A tryptophan on a β-strand marks this site on a bacterial DUF4143 domain-containing protein. Hydrophobic side chains surround it, and a neighboring helix presents a proline, an arginine and an aspartate.

Target sequence: MVDQVIRILGARNEECFFWSTHAGAELDLLVIRGDHRIGFEIKRTTSPAITPSMRISLSDLNLKSIDVIHAGDKTFQLSEKIRAVALPNLLTDLKKLPKF

The starting binder is an antibody Fv: VH: EVKLQQSGAELVKPGASVKLSCTASGFGRIIYLIHWVKQRPGQGLEWIGRIVVQLGITKYDPKFQGKATITVDMYSNIAYLRLTSLTSEDTAVYYCGRAGLKGTSFLWGAGTTVTVSS VL: DIELTQSPSSVPVTLGESVSISCRSSTSLEYDNSEPLLYWFLQRPGQSPQLLIYYVSRRASGVSDRFSGSGSGTDFTLRISRVEAGDFGVYYCLQNQNGLLTFGSGTKLEIK

Folding the sequences together gives this model.
């Protein structure tokens, strides 16, 4: 899953950071290219919601946005900076990182 | 599991500076925060500030602005707390703590005692 | 700035009793329907603090179910059932609603 996100974004290994190594279902990803700081959270749910981790991430990492990748079938905004992205729609809804 | 080691006790004169260290055994691309916390003898805990280790992003309690500087050497995974213009009010135990970004864990070091005496 | 006031400041407790400790915030900690970033720590005599509760009510790994947290808005409570010898020390609440952390004033749990 995370590998698919990295591939679609065109991100390099040194641009990727993680804040979960737990063997559970969640693996959070931060991608940094220049001033573009974008967080990704992967959820098994079909009804994603804003979490304390997302609030901490936006504040502590100065993120521009967070994409919550979920098992549902629709992509929609959860808040101004947080978007729910449907897993079936990754190729259409995730954009490649801008080049420098 | 991550293990935090803090530098040894410091006895310093008023007006001097001191630099305390906190070594975490975390590695690479796992984002974590190092917090610094002050506790004067017989007093409660005071949050000084924190640093996002991998990115160098800091935040401080306003009352420690100008007193404290938090830095990190990302190659060695050592975080530092520098205190300047020391007075007797700076005599305290200084703790470091590692927190993950999810905020579900907080691992404390054993603390470093700083004694400021004339 | 958010201020956390704990009460009581000290409480003597007999082993096996239950006790509640209060933490009151100067500002509501509820925010955009996510759980408040409110924590409880125990500092035993001569030791570093230890995390007990995160997100108001979630027990940290390895923490006994004798500890429970509750509350919302400005009022939060830590309950300790069947107090054991290892529970004595100073309890602190902590908030992180805006990235500026604040510890509470502390509540000392004493034997007797």
């Amino acid at each position: 899953m995370v590998d698919q996100v990295i591939r679609i974004l065109g991100a390099r290994n040194e641009e990727c950071f993680f804040w979960s190594t737990h063997a559970g279902a969640e693996l959070d990803l931060l991608v940094i290219r220049g001033d573009h700081r974008i967080g990704f959270e992967i959820k098994r749910t079909t009804s994603p919601a804003i979490t304390p981790s997302m609030r901490i991430s936006l504040s502590d990492l100065n993120l521009k946005s967070i994409d919550v990748i979920h098992a549902g079938d629709k992509t929609f905004q959860l808040s101004e900076k947080i978007r729910a992205v449907a897993l079936p729609n990754l190729l259409t809804d995730l954009k490649k990182l801008p080049k420098f | 599991e991550v293990k935090l080691q803090q530098s040894g006790a410091e006895l310093v004169k008023p007006g001097a500076s001191v630099k305390l260290s906190c070594t975490a055994s975390g590695f690479g691309r796992i984002i974590y925060l190092i917090h610094w916390v002050k506790q004067r003898p017989g007093q409660g805990l005071e949050w000084i500030g924190r640093i996002v280790v991998q990115l160098g992003i800091t935040k401080y309690d306003p009352k420690f602005q100008g007193k404290a500087t938090i830095t990190v050497d990302m190659y060695s995974n050592i975080a530092y707390l520098r205190l300047t213009s020391l007075t007797s009010e700076d005599t305290a135990v200084y703790y470091c703590g590692r927190a993950g970004l999810k905020g579900t864990s907080f691992l404390w070091g054993a603390g470093t005692t700083v004694t400021v005496s004339s | 700035d958010i201020e956390l006031t704990q009460s009581p400041s000290s409480v003597p407790v007999t082993l096996g009793e239950s006790v509640s400790i209060s933490c009151r915030s100067s500002t509501s900690l509820e925010y955009d329907n996510s759980e408040p970033l409110l924590y409880w720590f125990l500092q035993r005599p001569g030791q570093s603090p230890q995390l007990l509760i995160y997100y108001v009510s979630r027990r940290a790994s390895g923490v006994s179910d004798r500890f429970s947290g509750s509350g919302s808005g400005t009022d939060f409570t830590l309950r300790i059932s069947r107090v054991e010898a290892g529970d004595f020390g100073v309890y602190y609440c902590l908030q992180n609603q805006n990235g500026l952390l604040t510890f509470g004033s502390g509540t000392k749990l004493e034997i007797k």

Every structure and change in binding described here comes from a model's prediction, and none is measured. Numbering runs sequentially along each chain. Binder residues are marked VH or VL, and unmarked residues belong to the target. Each step modifies the current lead, initially the starting design.

Step 1. VH R29 touches N13, F17 and F18, VH I57 rests on L61, and VL L37 covers P52, R55 and I56. What follows from VH R29Y/I57K with VL L37S?

Prediction: The set is expected to reduce affinity sharply and is discarded. The model cannot place this variant reliably, but replacing two hydrophobic contacts with polar side chains is a plausible cause.

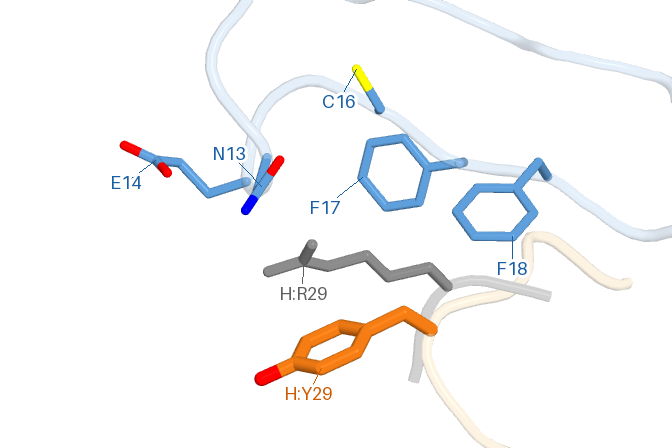
VH R29Y near N13, F17 and F18, with the old side chain gray, the new one orange and target residues blue. In every panel, a dashed line is a polar contact in that particular model; the text follows the consensus of the predictions, so the two can differ.

Step 2. VH L55 lies against I32, while VL L37 and VL Y55 share P52. How does VH L55K with VL L37Q/Y55S fare?

Prediction: It underperforms badly in silico, so the lead stands. Its geometry is uncertain, though all three substitutions probably weaken nonpolar packing.

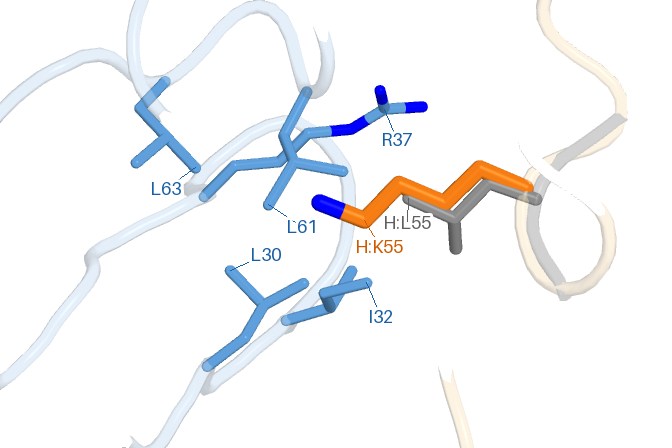
VH L55K near L30, I32, R37 and L61, with the variant superimposed on the earlier pose.

Step 3. VH I30 contacts F18, W19 and T21. VH I31 sits among F17, W19, L30 and L61, its backbone hydrogen-bonded to that of F18, and VH G103 grazes I56. What does VH I30S/I31L/G103M do?

Prediction: Predicted affinity probably falls, and nothing is kept. Without a dependable structure, altered strand packing cannot be separated from added bulk at the glycine.

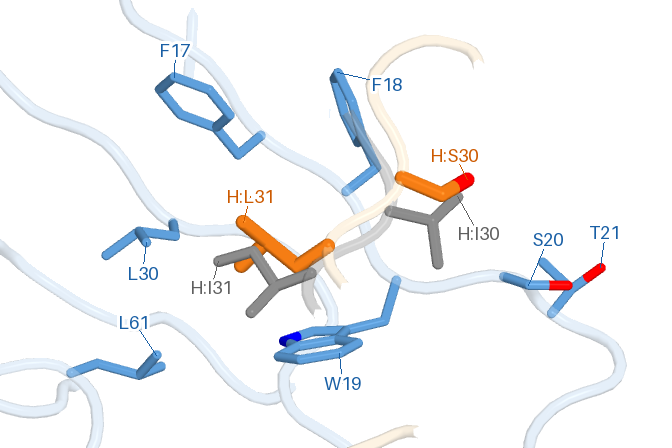
VH I30S/I31L beside F17, F18, W19 and T21.

Step 4. What if VH I31E/G103D and VL Y55Q replace the residues facing the W19 patch, I56 and P52, respectively?

Prediction: The combination is predicted to be severely damaging and is dropped. No trustworthy arrangement emerges, but carboxylates would likely pay heavily for shedding water against these hydrophobic surfaces.

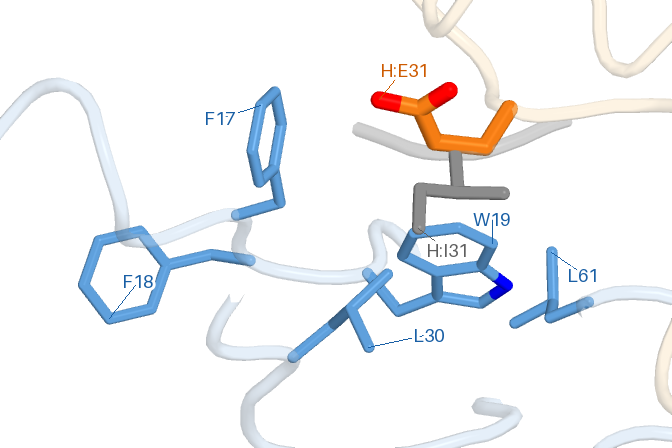
VH I31E among F17, W19, L30 and L61.

Step 5. VL P36 brushes R55, next to the helix contacts of VL L37. What happens when VL P36N/L37Q accompanies VH I31L at the W19 patch?

Prediction: This is predicted to destabilize the complex, leaving the lead unchanged. The new contacts are unclear. Losing proline may loosen the loop, and glutamine may suit P52 and I56 poorly.

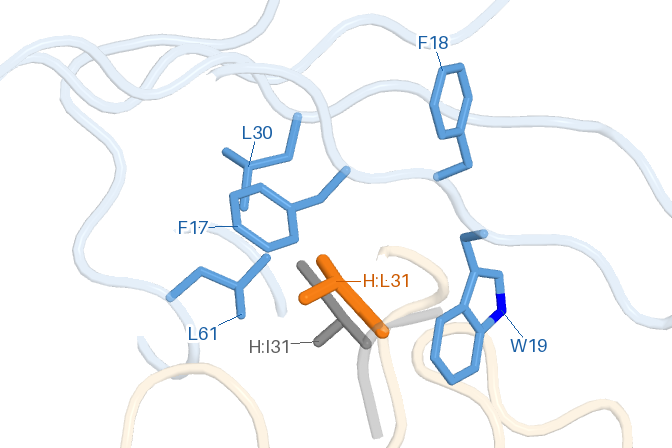
VH I31L among F17, W19, L30 and L61.

Step 6. VH I30 lies along the W19 strand, VH V52 meets L61, and VL P36 skims R55. What is the effect of VH I30L/V52I with VL P36V?

Prediction: Predicted affinity falls steeply, and the variant is set aside. Its binding mode is unresolved. Since every side chain remains hydrophobic, shape or loop conformation may be responsible.

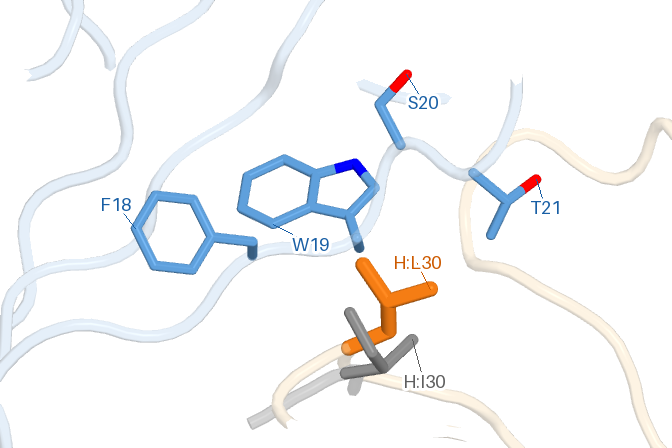
VH I30L beside F18, W19, S20 and T21.

Step 7. The backbone of VL E35 hydrogen-bonds to R55, which VL Q97 only just reaches. How does VL E35P/Q97R compare?

Prediction: The pair is predicted to be tolerated, without a gain, and is not adopted. VL P35 keeps the hydrogen bond, suggesting that it needs no glutamate side chain, and picks up P52 as VL L37 loses it. VL R97 makes no lasting contact.

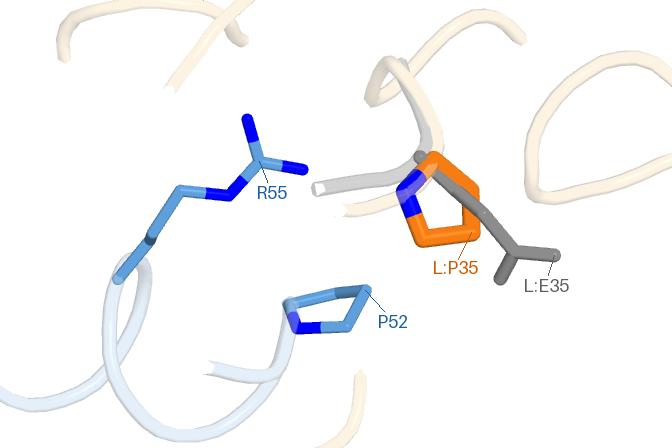
VL E35P beside P52 and R55.

Step 8. VH L33 lightly touches D60, VH L55 meets I32, and VL L37 leans on the helix. What comes of VH L33E/L55I with VL L37E?

Prediction: These substitutions are predicted to destabilize the complex greatly and are rejected. The model settles on no clear placement. Repulsion from D60 and a charge against P52 and I56 are both possible causes.

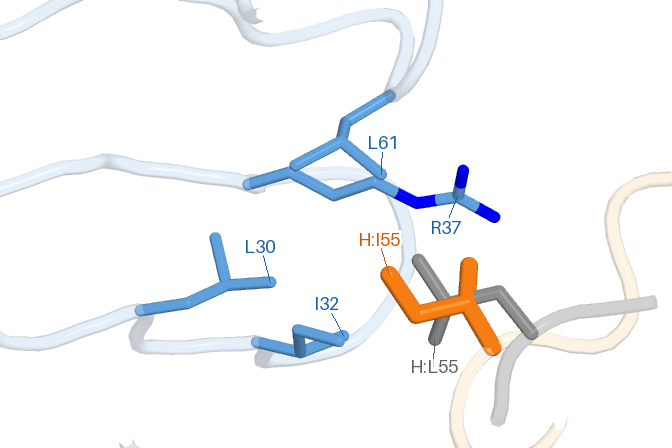
VH L55I near L30, I32, R37 and L61.

Step 9. VH L55 contacts I32, and VL Y55 contacts P52. What do VH L55F and VL Y55W bring?

Prediction: Predicted affinity is essentially unchanged, as is the lead. VH F55 reaches F17, L30 and L61 as well as I32, and VL W55 stays on P52. Both positions appear to accept large rings, but the extra contacts yield no evident benefit.

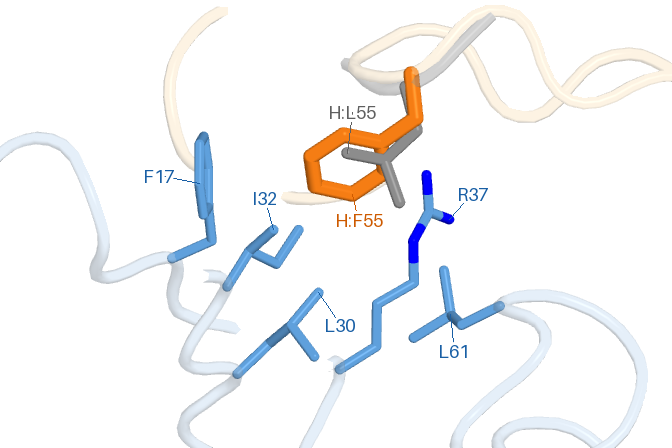
VH L55F among F17, L30, I32 and L61.

Step 10. With VH I31 in the W19 patch and VL Y55 on P52, what results from VH I31A and VL Y55M?

Prediction: The pair is expected to reduce affinity greatly and is not kept. There is no reliable structure to inspect, but alanine may leave the patch underfilled, and methionine offers P52 no flat ring.

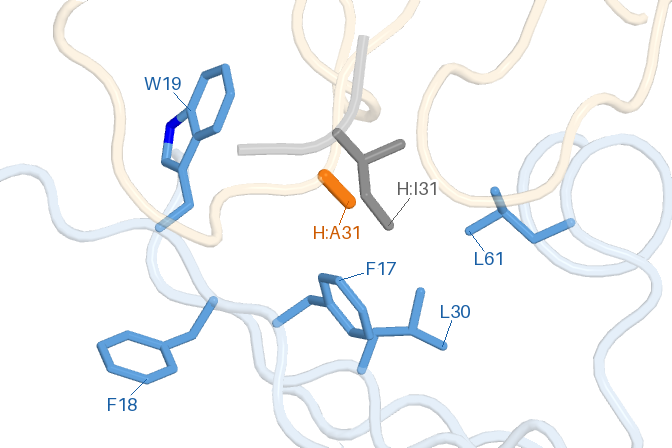
VH I31A among F17, W19, L30 and L61.

Step 11. VL L37 spans P52, R55 and I56, while VL Q97 sits at the fringe of R55. What does VL L37I/Q97V do?

Prediction: Predicted affinity rises, and this becomes the current lead. VL I37 keeps the same partners, and VL V97 has no stable one. VL D32 and VL S34 gain I50, while VH I31 loses W19. The β-branched side chains may subtly reseat the loops, although neither substitution can be credited alone.

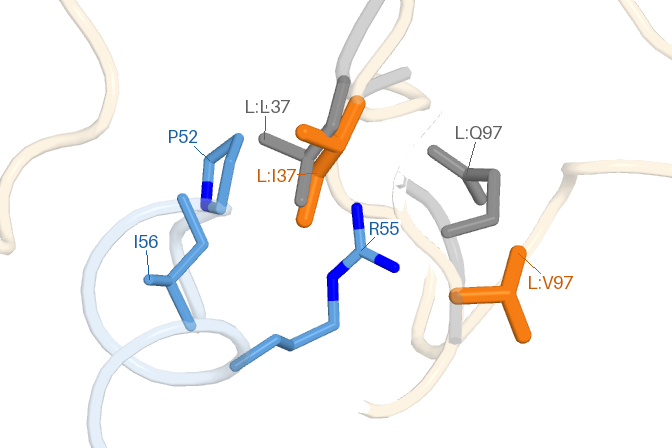
VL L37I/Q97V near P52, R55 and I56.

Step 12. VH I57 rests on L61, and VL Y31 on R55. How does VH I57N with VL Y31W perform?

Prediction: It underperforms in silico and is dropped. VL W31 retains R55, VH N57 hydrogen-bonds to R37 and the D60 backbone, and VH K59 gains a hydrogen bond to S59. Such bonds compete with water and may not repay the lost packing against L61.

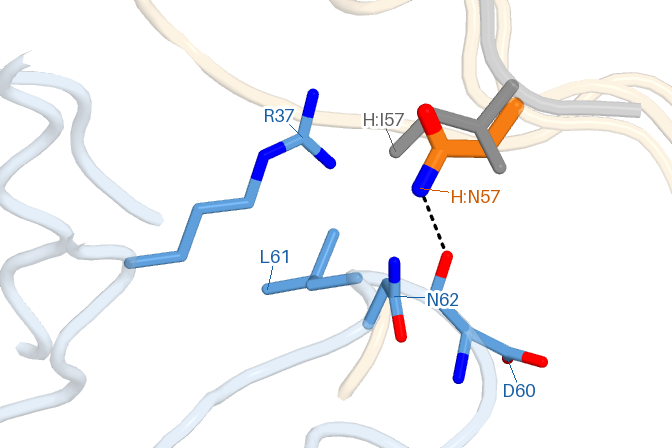
VH I57N near R37, D60 and L61.

Step 13. VH G100 has no persistent partner, VL Y31 contacts R55, and VL Y55 contacts P52. What follows from VH G100N with VL Y31V/Y55F?

Prediction: The set is predicted to be advantageous, and all three substitutions carry forward. VL F55 covers I56 as well as P52, VL V31 keeps R55, and VH N100 has no steady partner. The backbones of VH K102 and VL N98 gain hydrogen bonds to S53 and S59, respectively. Phenylalanine may suit the nonpolar helix face better than tyrosine, though its effect is not isolated.

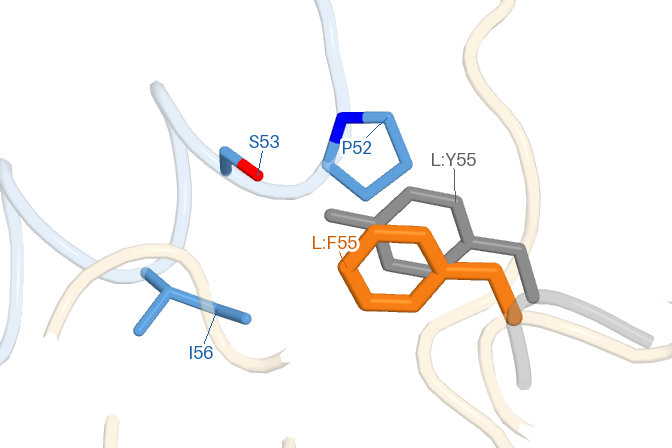
VL Y55F beside P52, S53 and I56.

Step 14. In the current lead, VH R29 only grazes F18, VH I31 contacts F17, and VL L101 has no regular target contact. What about VH R29L/I31M with VL L101P?

Prediction: This is expected to enhance affinity greatly and becomes the lead. VH M31 lies against W19, while VH L29 and VL P101 make no sustained contact. VH Y32 gains T21, and VH Q54 gains W19 and a hydrogen bond to the F18 backbone. VH V52 leaves L61, and VL backbone bonds to S59 disappear. Flexible methionine may let VH settle differently around the tryptophan, but the other substitutions could contribute indirectly.

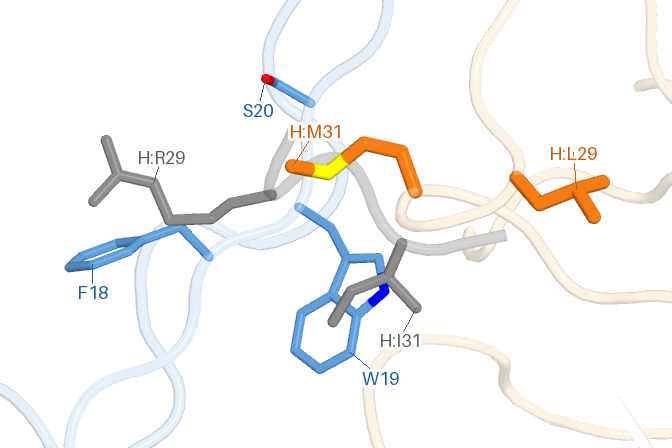
VH R29L/I31M near F18, W19 and S20, with the old binder superimposed on the new pose.

Step 15. VH L101 contacts W19, L27 and L61, and its backbone hydrogen-bonds to E26. VH I30 brushes W19, and VH G103 brushes I56. What does VH I30L/L101A/G103F do?

Prediction: It is predicted to be highly damaging, so the lead holds. VH A101 keeps only W19, VH L30 has no steady partner, and VH F103 meets I56 and D60. VH L33 and VH V52 gain W19, but VH Y32 loses T21 and VH N100 loses a hydrogen bond to E26. Shortening the central leucine may leave a gap that rearrangement cannot repair.

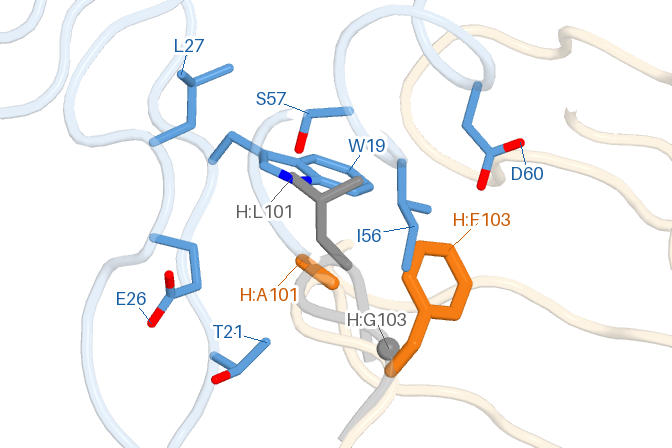
VH L101A/G103F among W19, E26, L27, I56 and D60.

Step 16. VH M31 touches W19, VH I57 touches L61, and VH N100 now hydrogen-bonds to E26. How does VH M31I/I57L/N100S fare?

Prediction: Predicted affinity falls, and the set is discarded. VH I31 contacts W19 and T21, and VH L57 keeps L61, but VH S100 scarcely reaches E26. VH Y32 loses T21, and VH K102 its bond to the A25 backbone. A weakened polar network is one plausible reason.

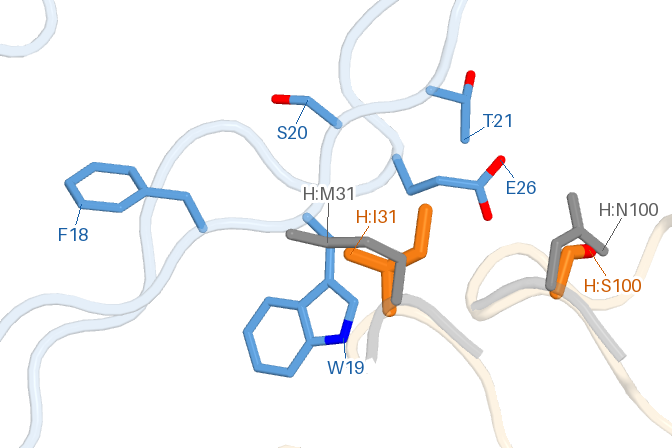
VH M31I/N100S near W19, T21 and E26.

Step 17. VL S34 contacts I50, T51 and P52 and hydrogen-bonds to R55, while VL G99 skims S59. What is the effect of VL S34R/G99D?

Prediction: The pair is predicted to be neutral and is not retained. VL R34 lies against I50 and R55 and hydrogen-bonds to the L78 backbone, while VL D99 finds no lasting partner. VL V31 loses R55 and VL D32 loses I50, so gains and losses may cancel.

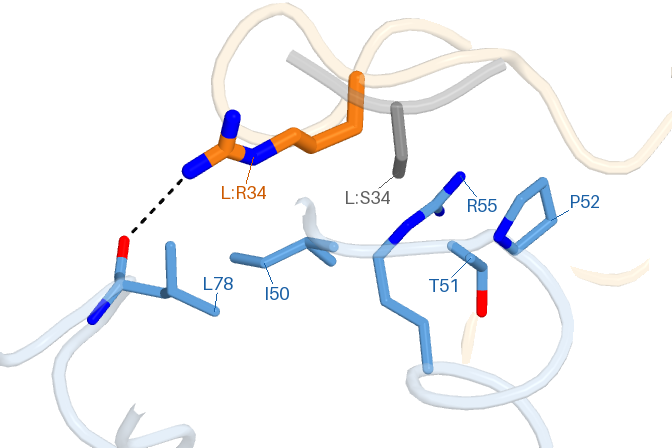
VL S34R near I50, R55 and L78.

Step 18. VH L55 now rests on F17 and W19, VH N100 bonds to E26, and VL V31 touches R55. What comes of VH L55M/N100D with VL V31I?

Prediction: The combination is expected to reduce affinity and is left behind. VH M55 and VL I31 keep the same partners, but VH D100 puts a negative charge beside E26. Exchanging a hydrogen bond for repulsion is the likeliest explanation.

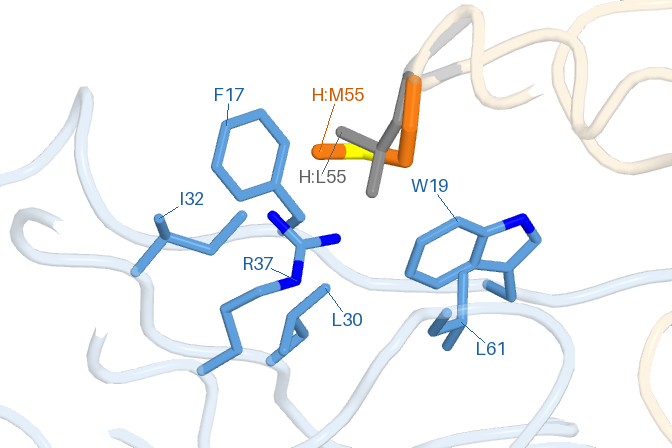
VH L55M near F17, W19, L30 and I32.

The best design in these predictions comes from step 14 and carries VH R29L/I31M/G100N and VL Y31V/L37I/Y55F/Q97V/L101P. It far outperforms the start in silico, with a confidently modelled interface.

Its sequence is: VH: EVKLQQSGAELVKPGASVKLSCTASGFGLIMYLIHWVKQRPGQGLEWIGRIVVQLGITKYDPKFQGKATITVDMYSNIAYLRLTSLTSEDTAVYYCGRANLKGTSFLWGAGTTVTVSS VL: DIELTQSPSSVPVTLGESVSISCRSSTSLEVDNSEPILYWFLQRPGQSPQLLIYFVSRRASGVSDRFSGSGSGTDFTLRISRVEAGDFGVYYCLQNVNGLPTFGSGTKLEIK

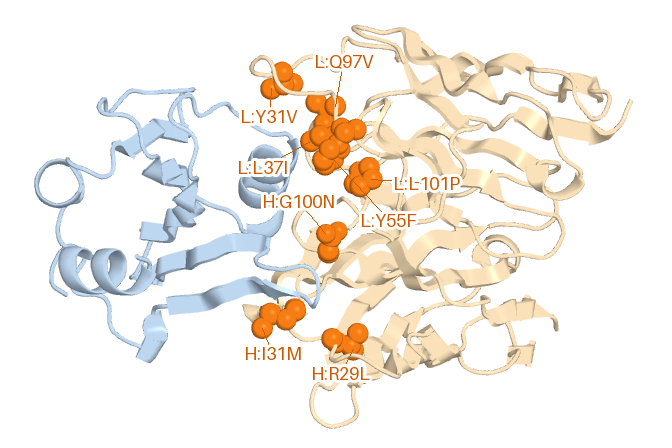
The final complex, with the target pale blue, the binder pale orange and side chains that differ from the start as orange spheres.

The predictions favor a binder that covers two hydrophobic surfaces. Around W19, F17 and L61, they favor methionine at VH 31, leucine at VH 101, isoleucine at VH 57 and a sizable hydrophobe such as leucine or phenylalanine at VH 55. Against P52 and I56, they favor isoleucine at VL 37 and an aromatic ring at VL 55, phenylalanine in the best design.

Polar partners complete the modelled interface: VH N100 offers a neutral amide to E26, VH R50 forms a salt bridge with D60, VH Q54 and VH K102 hydrogen-bond to the target backbone, and VL S34 and the VL E35 backbone hold R55.

The predictions disfavor shrinking the hydrophobic anchors, making them polar or charged, placing acids beside E26 or D60, and enlarging VH G103. Because the substitutions come in groups, each preference is an inference, but overall the predictions favor preserving well-fitted hydrophobic packing over simply adding contacts.